# Substitutions in a nanobody modeled against ferredoxin

The target is a ferredoxin from Actinomycetota: MIKIYVDMDKCQHYGQCVFEAPEVFQLNADDKLEYQAEAPDDMLADLESAADVCPMQAIFLTKE

The starting binder is a nanobody (VHH): QWQLVESGGGLVQAGGSLRLSCTASGFTGSFSLAGWYRQTAGNEREWVAFIYRSGNTTYADSVKGRFTISRDNAKNTVYLQMNSLKPEDTAVYYCAAVALSDKGTVHWGQGTPVTVSS

The site combines a helical patch of the target, including Q16 and F19, with the nearby loop residues Y14, G15 and P22 and a stretch of strand and loop from Q26 to E34. In the starting model, target F19 sits among binder L33, Y37, F50, A96, V98, V106 and W108. CDR2 meets target Y14, A29 and D31, while CDR3 reaches target P22, Q26 and L27.

Numbering is sequential along each chain and follows no antibody scheme. The structures are all computed, so every effect on binding is a prediction rather than a measurement.

## 1. V98→W

With V98→W, computed binding goes down. Valine in this CDR3 position rests against target F19, and the tryptophan variant cannot be placed reliably on the target. An indole may simply be too large for a spot where several binder side chains already crowd around one ring. The starting design remains the parent sequence.

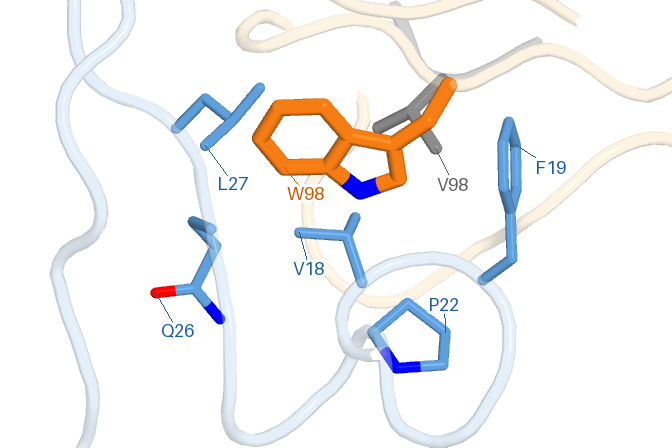
V98→W, with the old side chain in gray, the new one in orange, and target V18, F19, P22, Q26 and L27 in blue. Only one of the repeated predictions is pictured each time, with dashes for its possible hydrogen bonds; the text follows the consensus of the predictions, so the two can differ.

## 2. K103→V/G104→Y

The CDR3 pair K103→V/G104→Y scores below the parent sequence. Binder K103 lies against target Q26 and hydrogen-bonds to the backbone of target L27, while G104 grazes target P22 and E23. The variant has no dependable binding geometry. Losing the lysine's reach or replacing a flexible glycine with a large ring could each be responsible.

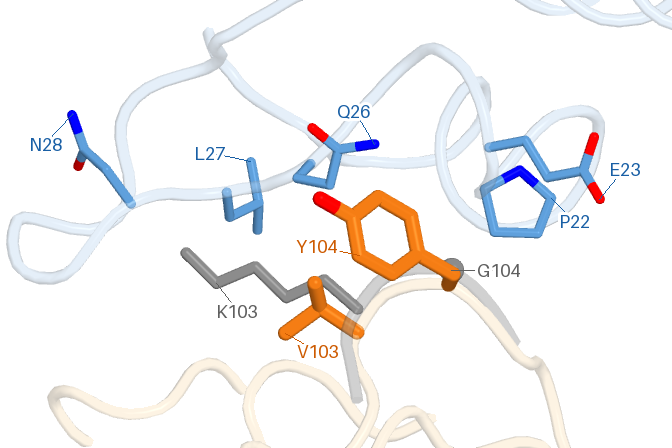
K103→V/G104→Y beside target P22, E23, Q26, L27 and N28.

## 3. K103→P/T105→V

K103→P/T105→V is predicted to be damaging. It again removes the lysine that meets target Q26 and L27, this time along with a threonine that only brushes target P22. The resulting complex is too uncertain to read new contacts from. Proline restricts the backbone and might reshape CDR3, but this pair alone cannot assign the blame.

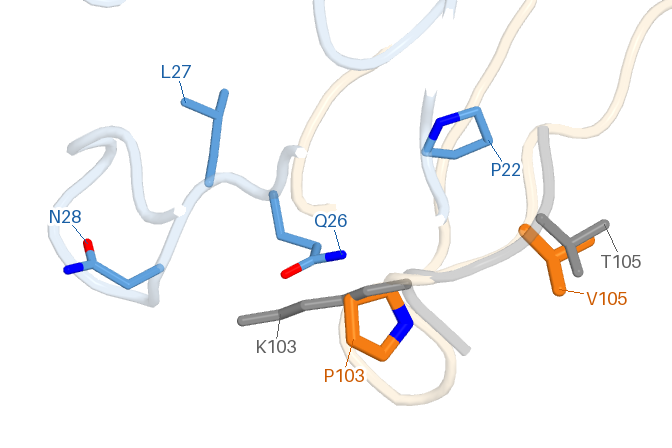
K103→P/T105→V with target P22, Q26, L27 and N28.

## 4. R53→F

R53→F, in CDR2, scores above the parent sequence. Both residues lie against target A29 and make a backbone hydrogen bond to target D31. The visible gain is elsewhere, as binder L100 now also reaches A29. A phenyl ring plausibly makes a better nonpolar setting for that alanine's methyl group than a flexible, charged arginine. F53 is carried forward.

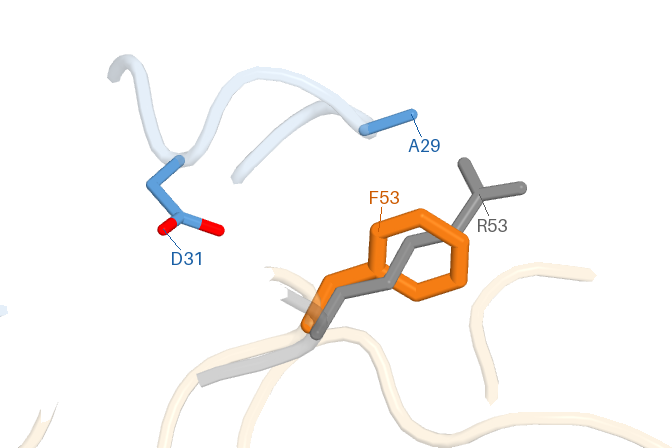
R53→F next to target A29 and D31.

## 5. S30→D/T105→V

S30→D/T105→V is predicted to be tolerated, with essentially no change. Position 30 in CDR1 has no persistent contact with the target as either serine or aspartate, and valine at 105 skims target P22 just as threonine does. Binder W108 loses its contact with target F19 at no evident net cost. Both substitutions look peripheral, and neither is kept.

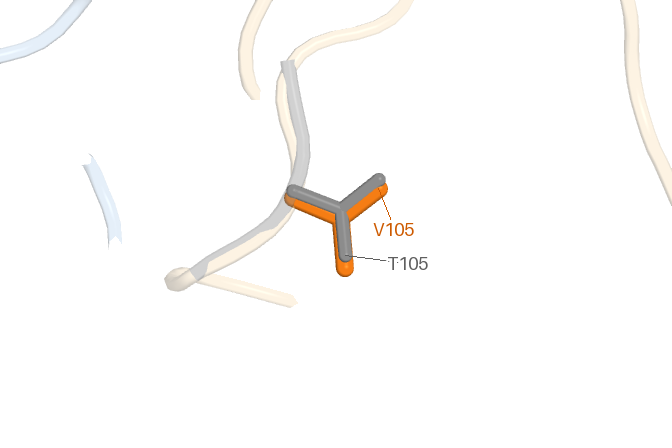
T105→V, with no target residue near enough to be drawn.

## 6. V98→T/D102→E

Computed binding goes up with V98→T/D102→E. Threonine, close to valine in size and shape, preserves the contact with target F19, and neither acid at 102 engages the target steadily. Binder L100 gains a contact with target N28, while W108 comes away from target F19. A small adjustment of CDR3 may underlie the benefit, but neither substitution can be credited alone. Both enter the parent sequence.

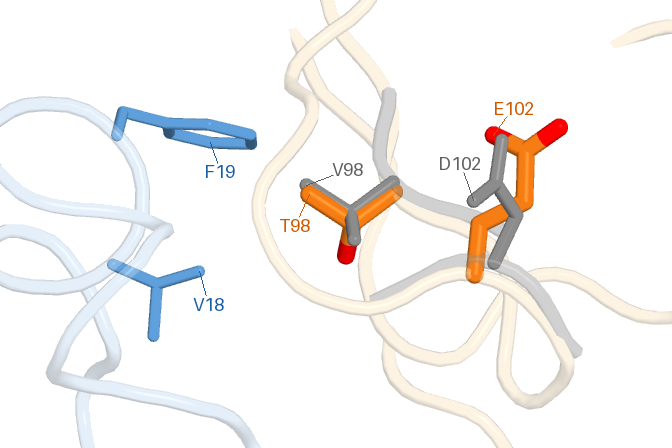
V98→T/D102→E, shown with target V18 and F19.

## 7. Y52→R

The Y52→R variant scores below the parent sequence. This CDR2 tyrosine lies against target Y14, L27 and D31 and hydrogen-bonds to the Y14 backbone. Arginine keeps the L27 and D31 contacts but bonds to the backbone of target Q12 and H13 instead, and binder L33 picks up target V18. These additions apparently do not repay the loss of an aromatic partner for target Y14.

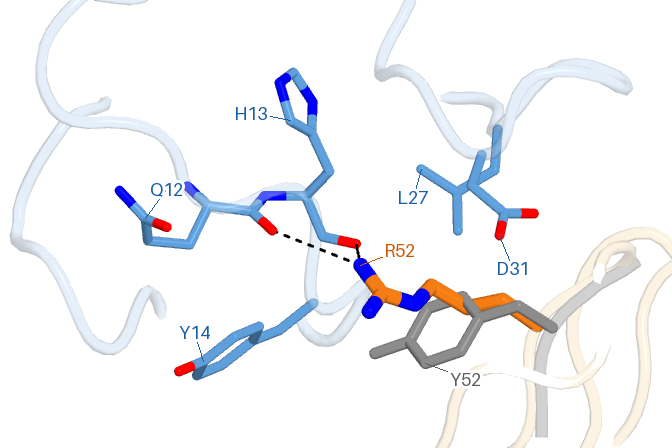
Y52→R among target Q12, H13, Y14, L27 and D31.

## 8. T58→V

T58→V lowers computed binding. Threonine at this CDR2 position touches target Y14, whereas valine makes no lasting contact with the target. Since the two are nearly the same size, the hydroxyl probably matters, perhaps by helping to position this part of the binder.

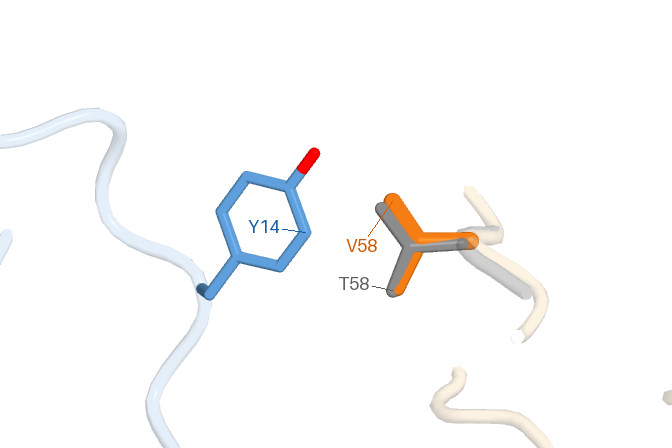
T58→V alongside target Y14.

## 9. A97→L

For A97→L, at the base of CDR3, the prediction is a damaging effect. Alanine and leucine both make only marginal contact with target F19, so the interface contacts do not explain the result. The larger side chain might disturb the nanobody's own packing.

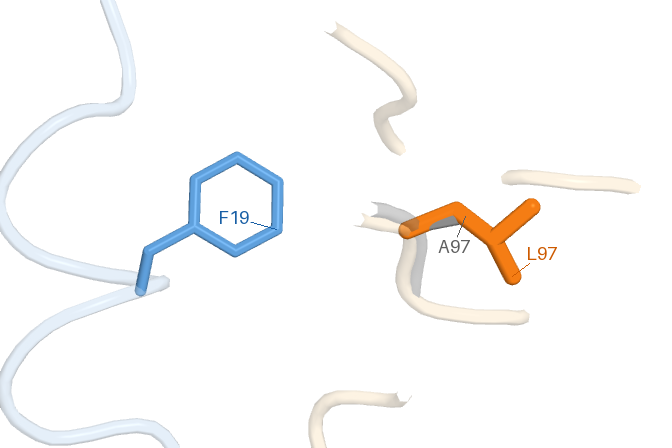
A97→L near target F19.

## 10. G104→H/V106→W

G104→H/V106→W scores far below the parent sequence. In the current parent, binder G104 shares a backbone-to-backbone hydrogen bond with target P22, and V106 sits against target F19 and P22. With both enlarged, the model finds no convincing placement for the binder. The likely reading is that CDR3 runs too close to the target here to accept so much bulk, though the two effects cannot be separated.

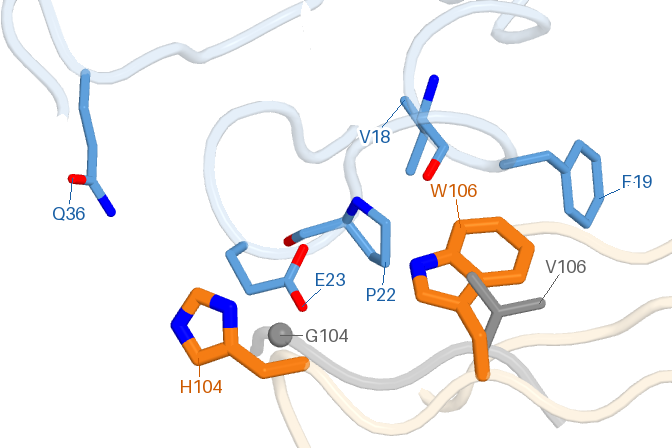
G104→H/V106→W with target V18, F19, P22, E23 and Q36.

## 11. F53→R/T98→V

The double reversion F53→R/T98→V sends computed binding down. R53 retains the contacts with target A29 and D31 and adds a hydrogen bond to the A29 backbone, while V98 still meets target F19. Binder R45 gains a salt bridge with target E20, but L100 lets go of target N28. Extra polar contacts thus do not ensure a better prediction, and F53 and T98 stay.

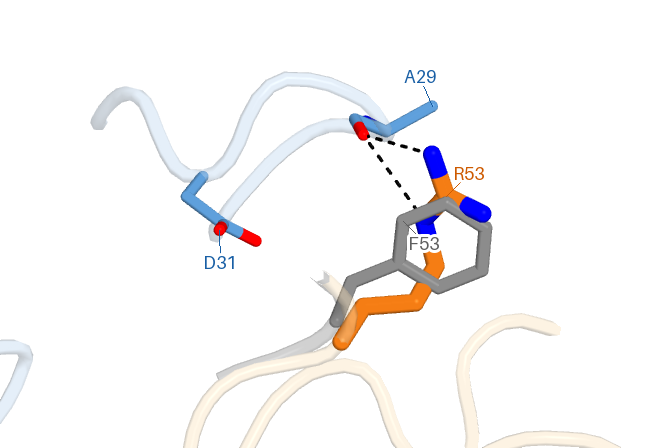
The F53→R substitution beside target A29 and D31.

## 12. V106→A

V106→A is predicted to be strongly advantageous. Alanine still touches target F19 and P22, as valine does. Around it, binder L33 gains target V18, F50 gains target G15, and K103 forms a salt bridge with target E34, although the backbone hydrogen bond between binder G104 and target P22 is lost.

Gains in all three CDRs suggest that trimming this side chain lets the whole binding face settle more snugly. That would also fit the poor result of the pair containing W106. A106 joins the parent sequence.

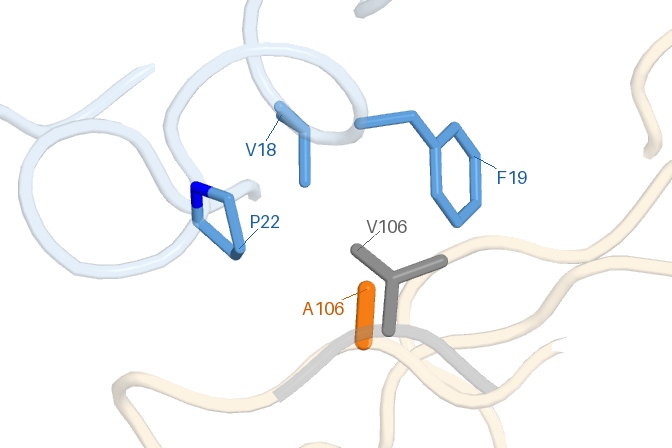
V106→A against target V18, F19 and P22.

## 13. F53→A/K103→G

F53→A/K103→G scores below the new parent sequence. Alanine at 53 keeps the contact with target A29 and the backbone bond to target D31, and binder N56 gains a hydrogen bond to D31. Glycine at 103, however, gives up the salt bridge with target E34 and scarcely reaches target Q26. Removing the lysine is the more visible loss, but the missing phenyl ring may contribute too.

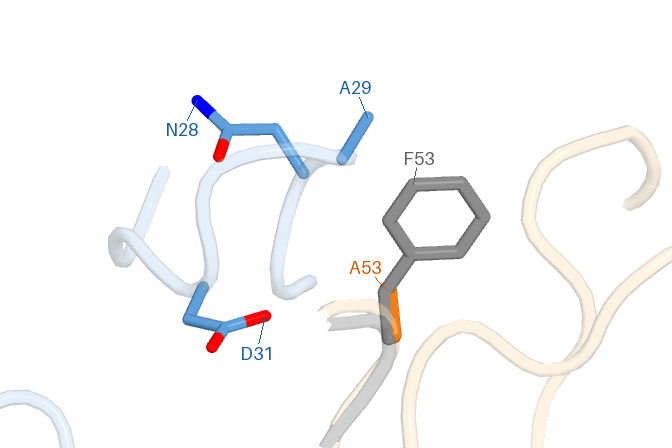
F53→A with target N28, A29 and D31.

## 14. F53→R

When F53→R is made alone, computed binding goes down. Arginine again preserves the contacts with target A29 and D31 and adds a hydrogen bond to the A29 backbone. That bond may not cover the cost of partly desolvating a charged group. Together with variant 4, this shows a predicted preference for phenylalanine over arginine in two different backgrounds.

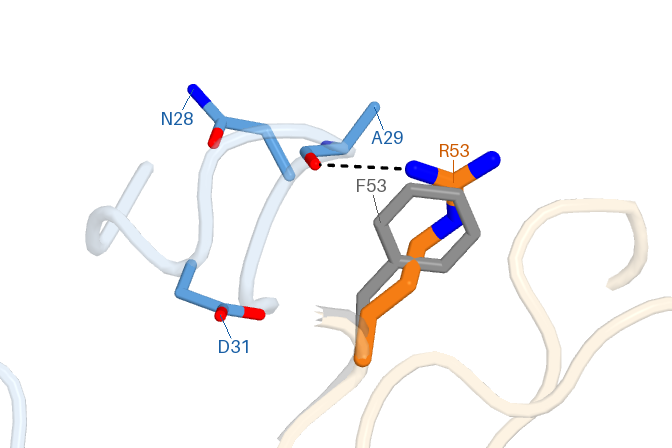
F53→R near target N28, A29 and D31.

## 15. S32→N/N56→G

S32→N/N56→G is predicted to be damaging. In CDR1, asparagine turns a glancing contact with target L27 into a hydrogen bond to its backbone. In CDR2, glycine loses the light touch that N56 has on target D31. These small changes leave the outcome largely unexplained, although glycine could make CDR2 more mobile.

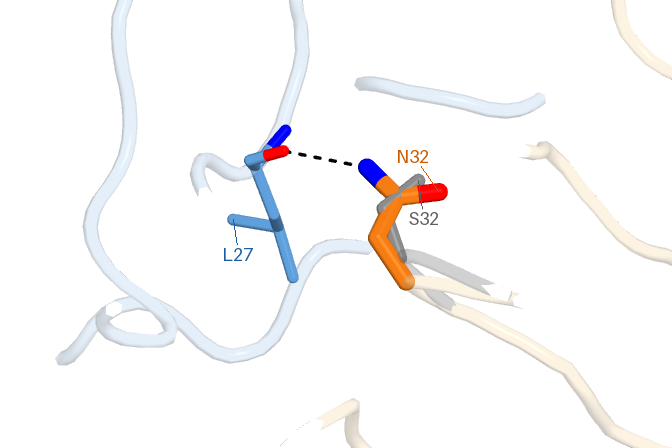
S32→N beside target L27.

## 16. F50→R

With F50→R, computed binding drops sharply. This CDR2 phenylalanine is central to the interface, spanning target Y14, G15, Q16 and F19, and the arginine variant yields no trustworthy complex. Putting a charge between the target's aromatic rings presumably sacrifices close packing and adds a desolvation penalty.

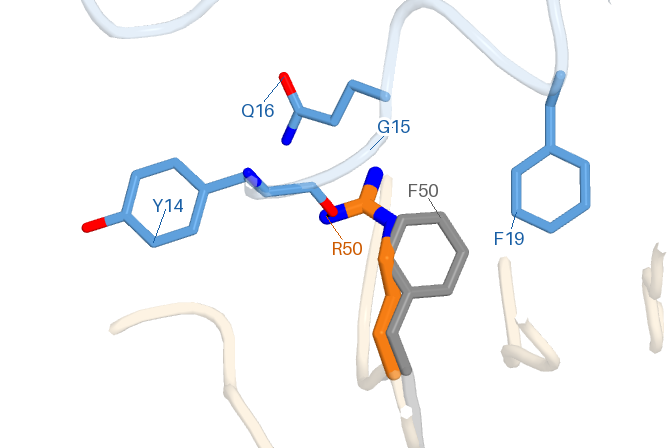
F50→R facing target Y14, G15, Q16 and F19.

## 17. F50→L

F50→L scores far below the parent sequence. Leucine makes only faint contact with target Y14, Q16 and F19, and the contact with G15 is gone. Taken with the arginine result, this suggests that hydrophobicity alone is insufficient and that the position needs the breadth and flatness of an aromatic ring.

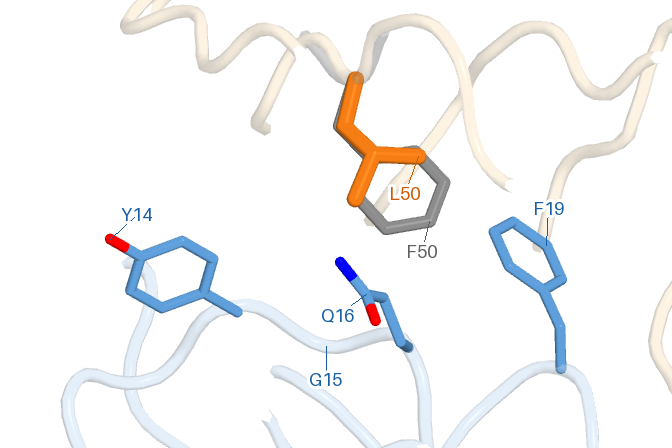
F50→L with target Y14, G15, Q16 and F19.

## 18. L33→I

L33→I leaves computed binding about level. Either isomer at this CDR1 position contacts target G15, V18, F19 and L27. Binder F50 loses target G15 and K103 loses its salt bridge with target E34, so neither contact appears indispensable. The parent sequence keeps L33.

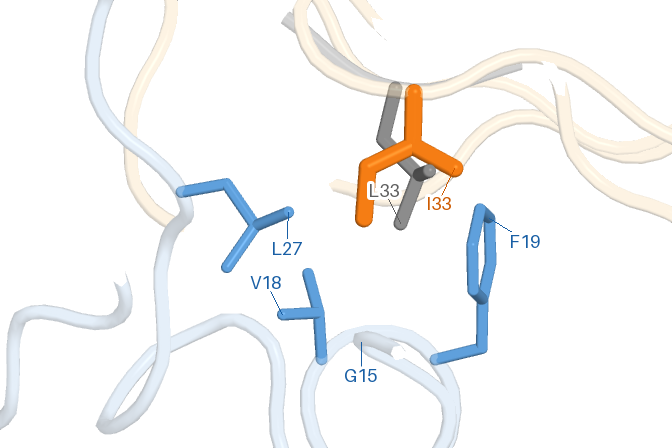
L33→I among target G15, V18, F19 and L27.

## The final design and what the target wants

The best design is variant 12, which carries R53→F/V98→T/D102→E/V106→A: QWQLVESGGGLVQAGGSLRLSCTASGFTGSFSLAGWYRQTAGNEREWVAFIYFSGNTTYADSVKGRFTISRDNAKNTVYLQMNSLKPEDTAVYYCAATALSEKGTAHWGQGTPVTVSS

It scores far above the starting nanobody, and its interface is predicted with confidence.

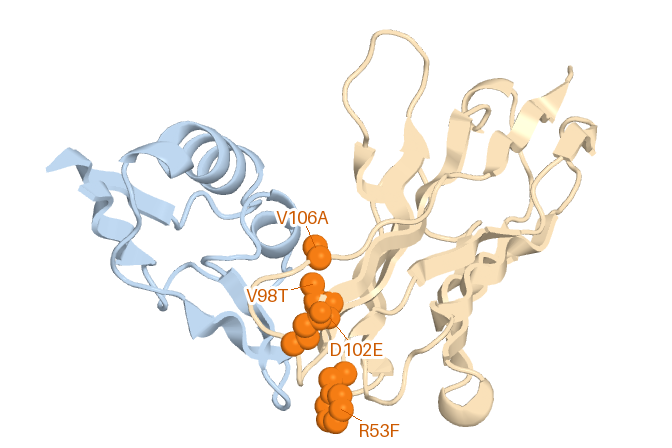
The whole final complex, with the target in pale blue, the binder in pale orange and the side chains that differ from the start as orange spheres.

The predictions favor a close, largely nonpolar enclosure for target F19, formed by binder L33, Y37, F50, A96, T98, A106 and W108. Position 50 is best left as phenylalanine, while 33 accepts leucine or isoleucine. The CDR3 side favors compact residues: alanine at 97, threonine or valine at 98, and above all alanine at 106. T98 and E102 arrive together, and their separate contributions remain unknown.

Along target Y14, A29 and D31, the models favor binder Y52, F53 and T58, with S54 supplying hydrogen bonds to D31. Binder K103, beside target Q26 and E34, seems worth keeping, though it is only ever replaced as part of a pair.

The predictions argue against bulk at binder 97, 98 or the 104 and 106 pair, against arginine at 50, 52 or 53, and against trading an aromatic contact for an extra hydrogen bond. On this surface they reward aromatic rings in CDR2 and small side chains where CDR3 passes target F19 and P22.